User: Which surface of the target does this 70-residue minibinder cover? The target is a DUF4880 domain-containing protein from Variovorax.

Target sequence: MKRDEPVMRTLVPEECIRTAASLFACVHASPSLQNAEQLAQWLGKDPCHLRALDIALAEWGLAQSGHPVGNVPGA

Starting binder: SRRREVRRLIRELERLMRAAGASESLVRLMRDQMQQLAAESPHAPEYIKIFIRIWRNVAREERRRAAAAN

Model: The site is mostly helical, with a short loop, and mixes hydrophobic and charged side chains. Nothing here is measured: structures and binding outcomes alike come from a model. The starting binder has no reliable predicted placement. It is our first template, meaning the best design so far, against which a variant is judged.

User: Does the Y47R variant improve binding?

Model: Yes, a large predicted improvement. The binder now takes a defined position, with R47 in helix 3 forming a salt bridge to target D54, hydrogen bonding to its backbone and lying against target L57 and A58. Arginine's charged tip and long stem plausibly suit this acid beside a hydrophobic patch. Y47R joins the template.

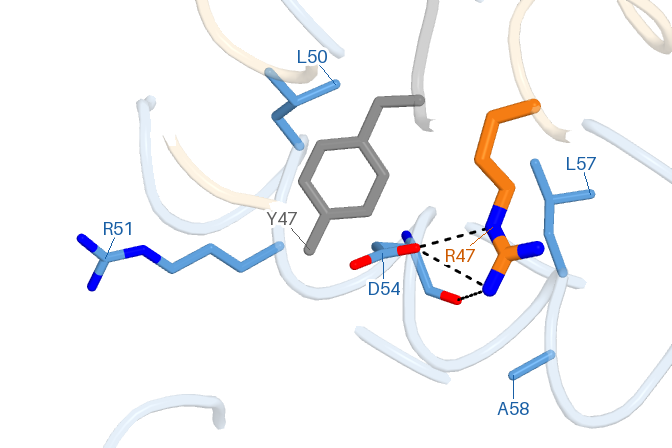
Y47R, with the old side chain gray, the new one orange, and target L50, R51, D54, L57 and A58 blue. Dashes in these pictures mark polar contacts in a single prediction; a bond that most other predictions lack is treated as absent in the text.

User: What happens to binding with Q33G, S41R and R56E?

Model: Predicted binding decreases sharply. In helix 2, glycine gives up Q33's hydrogen bond to the target A40 backbone and its contact with target L43. The binder's loop residue 41 loses its hydrogen bond to target D54, while position 56 has no lasting contact either way. Either lost bond could matter.

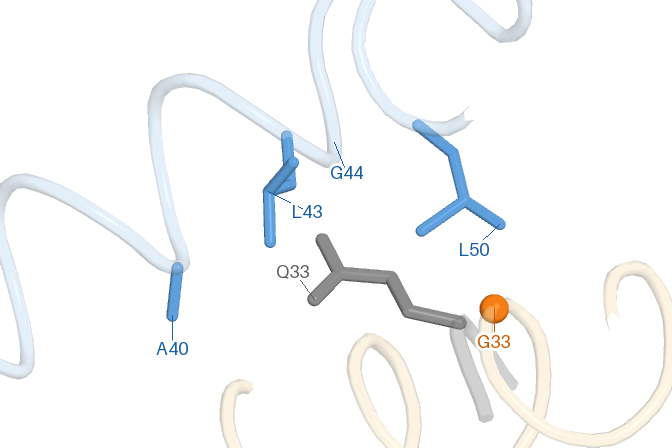
Q33G beside target A40, L43 and L50.

User: Estimate whether M30V improves, impairs or maintains binding.

Model: It likely improves it greatly. M30 in helix 2 rests against target A40, whereas valine only grazes it. The contacts do not explain the gain, though a smaller side chain may let the helix settle better. M30V is carried forward.

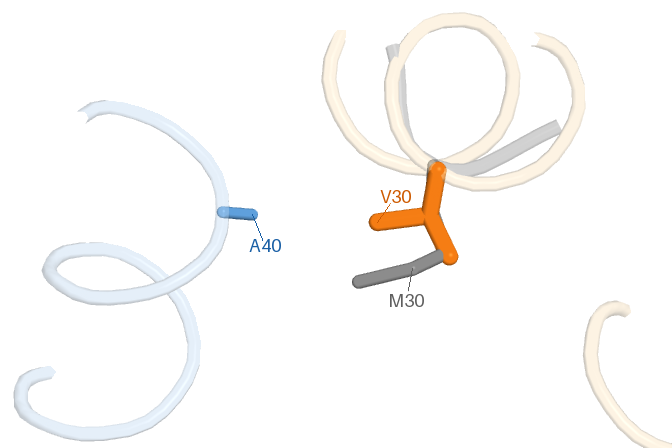
M30V beside target A40.

User: Do Q33H, L37F and I50R give the target a stronger partner?

Model: No, a far weaker one is predicted, with no reliable placement. In the template, Q33 bonds to target A40, L37 meets target L50 and D54, and I50 meets target F24 and W60. Added bulk or a charge against those aromatic rings could be responsible, but the effects are not separated.

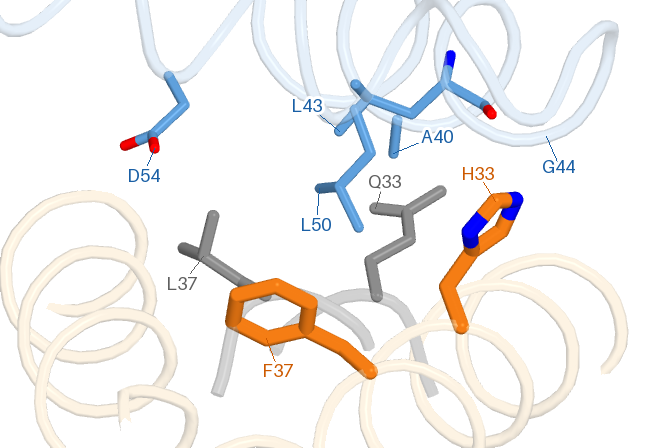
Q33H and L37F with target A40, L43, L50 and D54.

User: Is binding worse or better with Q33M?

Model: Worse, in the prediction. Methionine still touches target L43 but cannot donate glutamine's hydrogen bond to the A40 backbone. Binder L29, Q36 and L37 also lose contacts, suggesting that the bond helps seat helix 2.

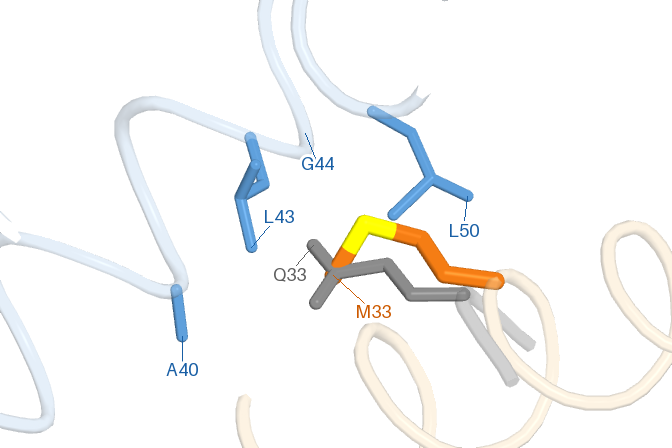
Q33M with target A40, L43 and G44.

User: Is it correct that Q33D outperforms the template?

Model: Incorrect; it is predicted to underperform by a wide margin. Aspartate lies against target L50, losing both the A40 bond and the L43 contact. It seems to lack both the reach and the hydrogen bond donor this spot favors.

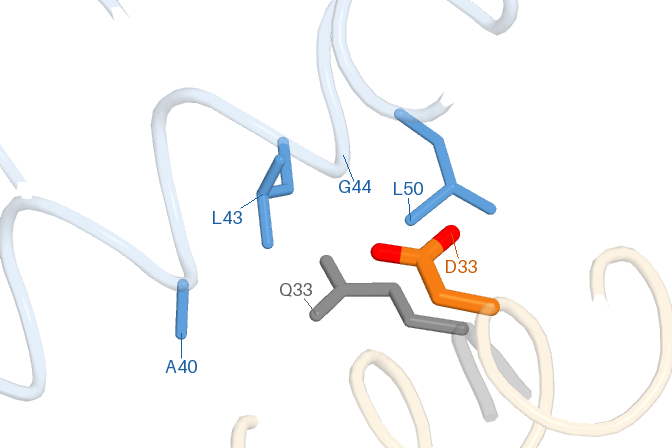
Q33D with target A40, L43 and L50.

User: Do F51M, R53D and I54L together represent an improvement?

Model: Yes, a predicted improvement. In helix 3, residue 51 shifts from target L53 to L57, and leucine at 54 keeps isoleucine's contacts with target F24, V27 and H28. Binder position 53 makes no stable contact before or after. A better hydrophobic fit is plausible, but no single mutation can take the credit. All three enter the template.

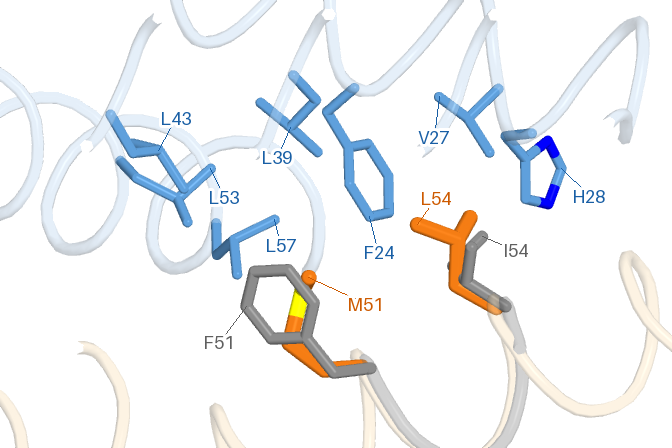
I54L and F51M with target F24, V27, H28, L53 and L57.

User: Suppose I introduce A20S, R47Q and E62K. What happens?

Model: Computed binding decreases. Glutamine at 47 hydrogen bonds to target D54 but loses the salt bridge and the A58 contact. K62 gives up glutamate's hold on target L33, which residue 20 in helix 1 only brushes in either form. The missing salt bridge is a reasonable suspect, though not isolated.

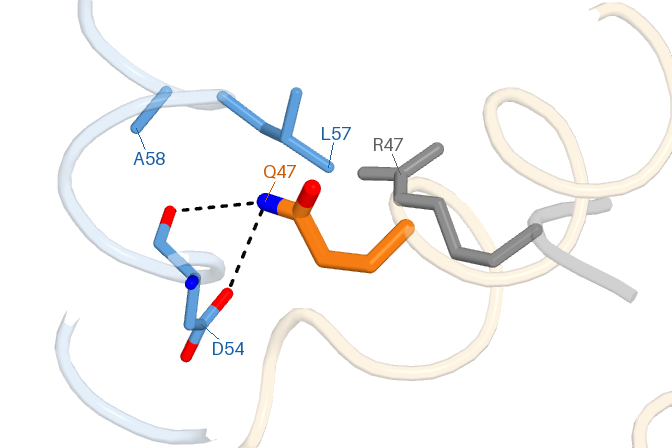
R47Q with target D54, L57 and A58.

User: What is your estimate for L29M?

Model: It likely maintains binding. This helix 2 residue still leans on target A40 and now reaches Q41, without evident benefit. The template keeps leucine.

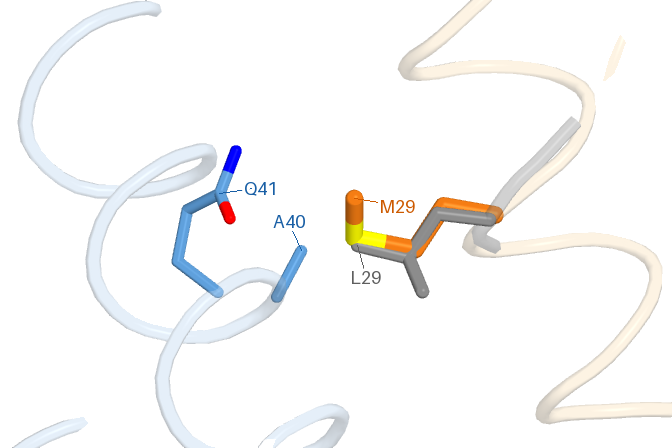
L29M beside target A40 and Q41.

User: Does E62Q make a stronger partner?

Model: No, an equivalent one is expected. Near the end of helix 3, glutamine loses the hydrogen bond to the target L33 backbone and only skims S32 and L33. Binder V58 shifts onto L33, so the bond may be dispensable or its loss compensated.

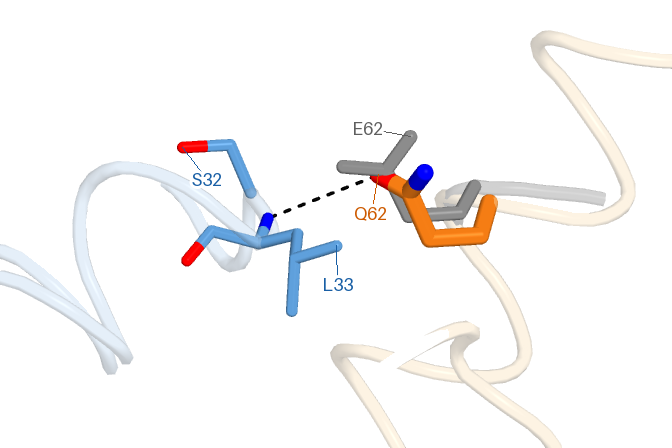
E62Q beside target S32 and L33.

User: Is binding worse or better with E61D?

Model: Neither; the prediction is unchanged. Both acids sit against P31 in the target's loop, so the shorter side chain apparently suffices at this helix 3 position.

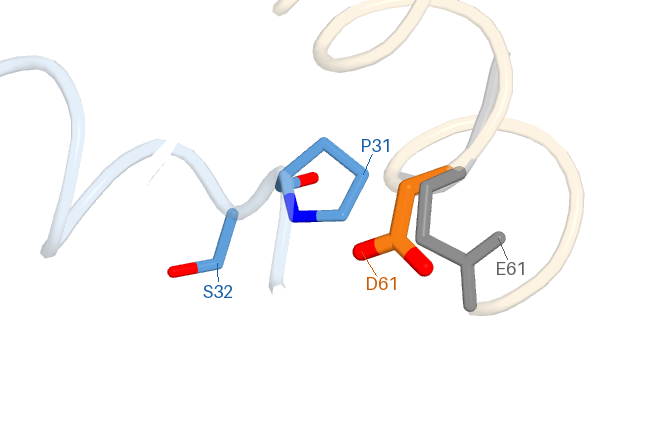
E61D beside target P31 and S32.

User: Is it correct to say Q36I beats the template?

Model: Incorrect; modelled performance is on par. Isoleucine in helix 2 touches target L50 just as glutamine does. Binder Q33 gains contact with L50 while L37 loses it, and the extra hydrophobicity brings no net advantage.

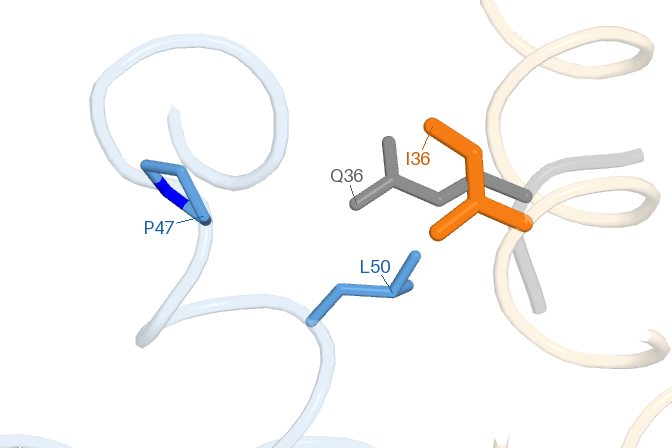
Q36I beside target P47 and L50.

User: Is the variant with L37K, L54N and E62M an improvement?

Model: No, a large predicted regression, and the model cannot place the binder with confidence. Lysine puts a charge where L37 meets target L50, asparagine puts a polar group where L54 meets target F24 and V27, and methionine cannot make E62's bond to target L33. Since E62Q is tolerated, the leucine replacements are likelier causes.

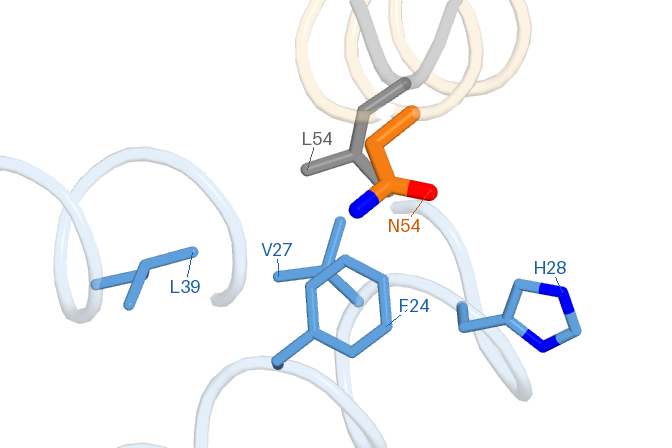
L54N with target F24, V27, H28 and L39.

User: What happens if I introduce L26K?

Model: Predicted binding stays put. Lysine in helix 2 lies along target E37 as leucine does. Despite their opposite charges, no salt bridge appears.

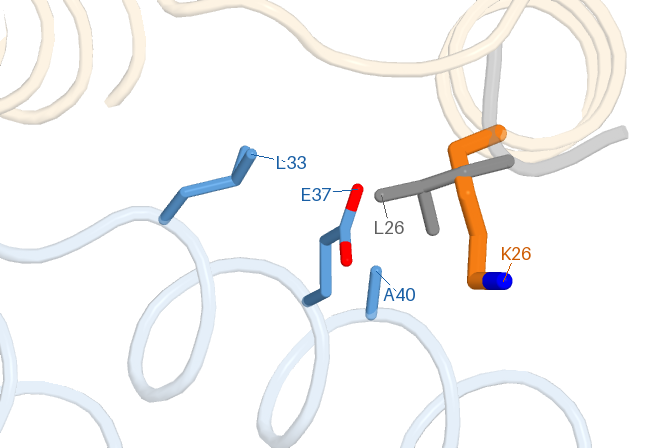
L26K with target L33, E37 and A40.

User: Would G21L, R47K and M51F improve, impair or maintain binding?

Model: They likely impair it. Lysine keeps the salt bridge to target D54 but lacks arginine's backbone bond and its contacts with L57 and A58. Phenylalanine at 51 returns from target L57 to L53, while loop residue 21 still only grazes target L33. Reduced coverage of L57 may contribute, though the mutations are not separated.

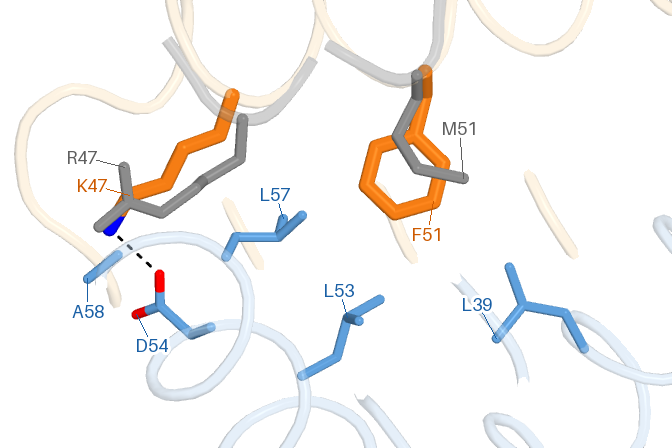
R47K and M51F with target L53, D54, L57 and A58.

User: Could you check whether L26H gives the target a stronger partner?

Model: It gives an equivalent one, by prediction. Histidine keeps leucine's contact with target E37 and adds hydrogen bonds to E37 and Q41. These may merely replace bonds to water. The template keeps leucine.

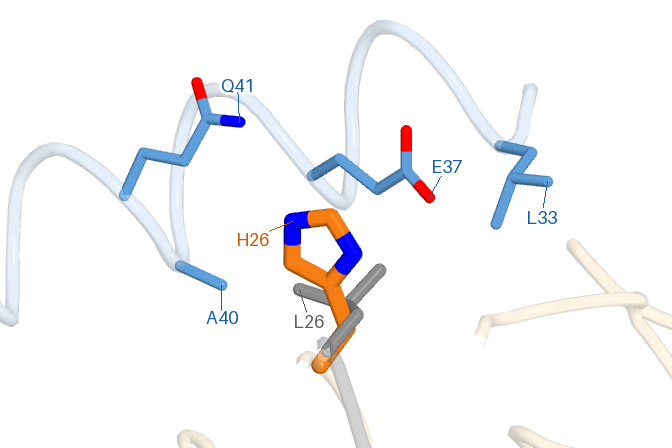
L26H with target E37, A40 and Q41.

User: Is binding worse or better with A22Q, L37Y and L54P?

Model: Far worse, as modelled. Loop residue Q22 gains contact with target A36 and E37, and Y37 adds a hydrogen bond to target D54. However, P54 trades target H28 for L39, and binder Q33 loses its hold on target A40 and L43. Proline may distort helix 3, or the larger side chains may displace helix 2.

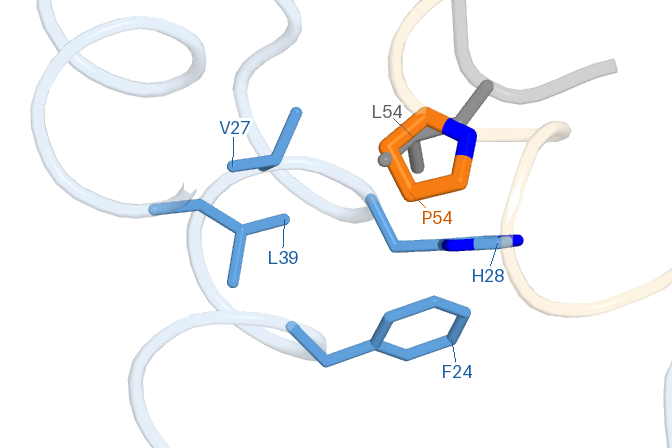
L54P with target F24, V27, H28 and L39.

User: Is it correct that L54F outperforms the template?

Model: Incorrect; it is predicted to underperform. Phenylalanine keeps target F24 and V27 but leaves H28 for A36 and L39. It is still hydrophobic, which suggests that size and shape matter here too.

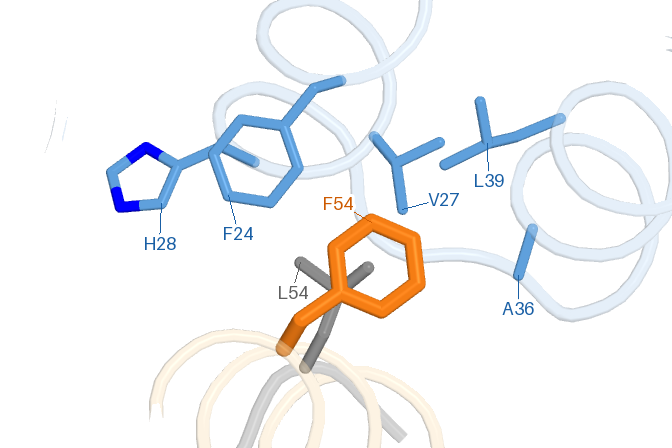
L54F with target F24, V27, H28, A36 and L39.

User: Does S41T improve binding?

Model: No; predicted binding is neither better nor worse. Threonine in the binder's loop touches target D54 without serine's hydrogen bond. That bond therefore looks dispensable, although this does not show that a bulky arginine fits there.

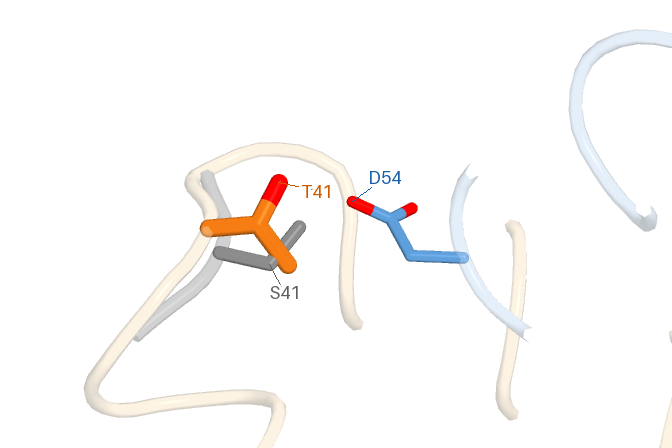
S41T beside target D54.

User: Which design is best overall?

Model: The template carrying M30V, Y47R, F51M, R53D and I54L. It is predicted to bind far better than the start, with a confidently modelled interface.

Final sequence: SRRREVRRLIRELERLMRAAGASESLVRLVRDQMQQLAAESPHAPERIKIMIDLWRNVAREERRRAAAAN

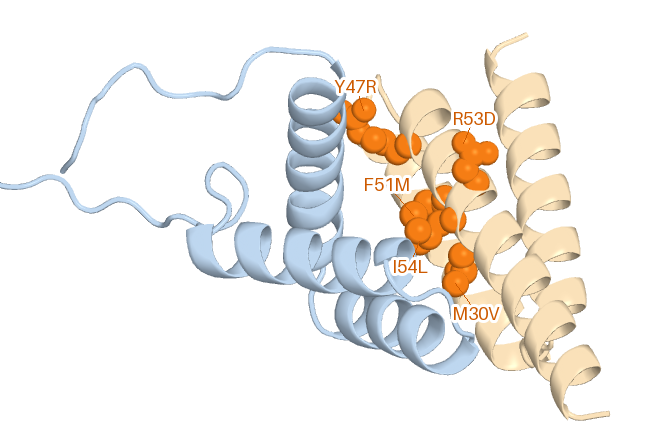
The final complex, with the target pale blue, the binder pale orange and side chains that differ from the start as orange spheres.

User: What does this target want from a binder?

Model: The predictions favor hydrophobic contact from helices 2 and 3, together with well-placed polar groups. At binder position 47 they favor arginine, which pairs with target D54 while covering L57 and A58. At 33 they favor glutamine, which bonds to the target A40 backbone and touches L43. Valine is preferred to methionine at 30, and leucine to phenylalanine at 54, facing target F24, V27 and H28.

Binder L37, I50 and M51 supply hydrophobic side chains for the target surface around L50, L57 and W60, though the evidence for them comes only from combined mutations. Binder positions 26, 29, 36, 41, 61 and 62 tolerate the single mutations tried, without predicted gain.

The predictions argue against replacing Q33 or putting bulky residues at 30 and 54. Less directly, they disfavor replacing R47, placing charge at 37 or 50, and using a polar residue or proline at 54.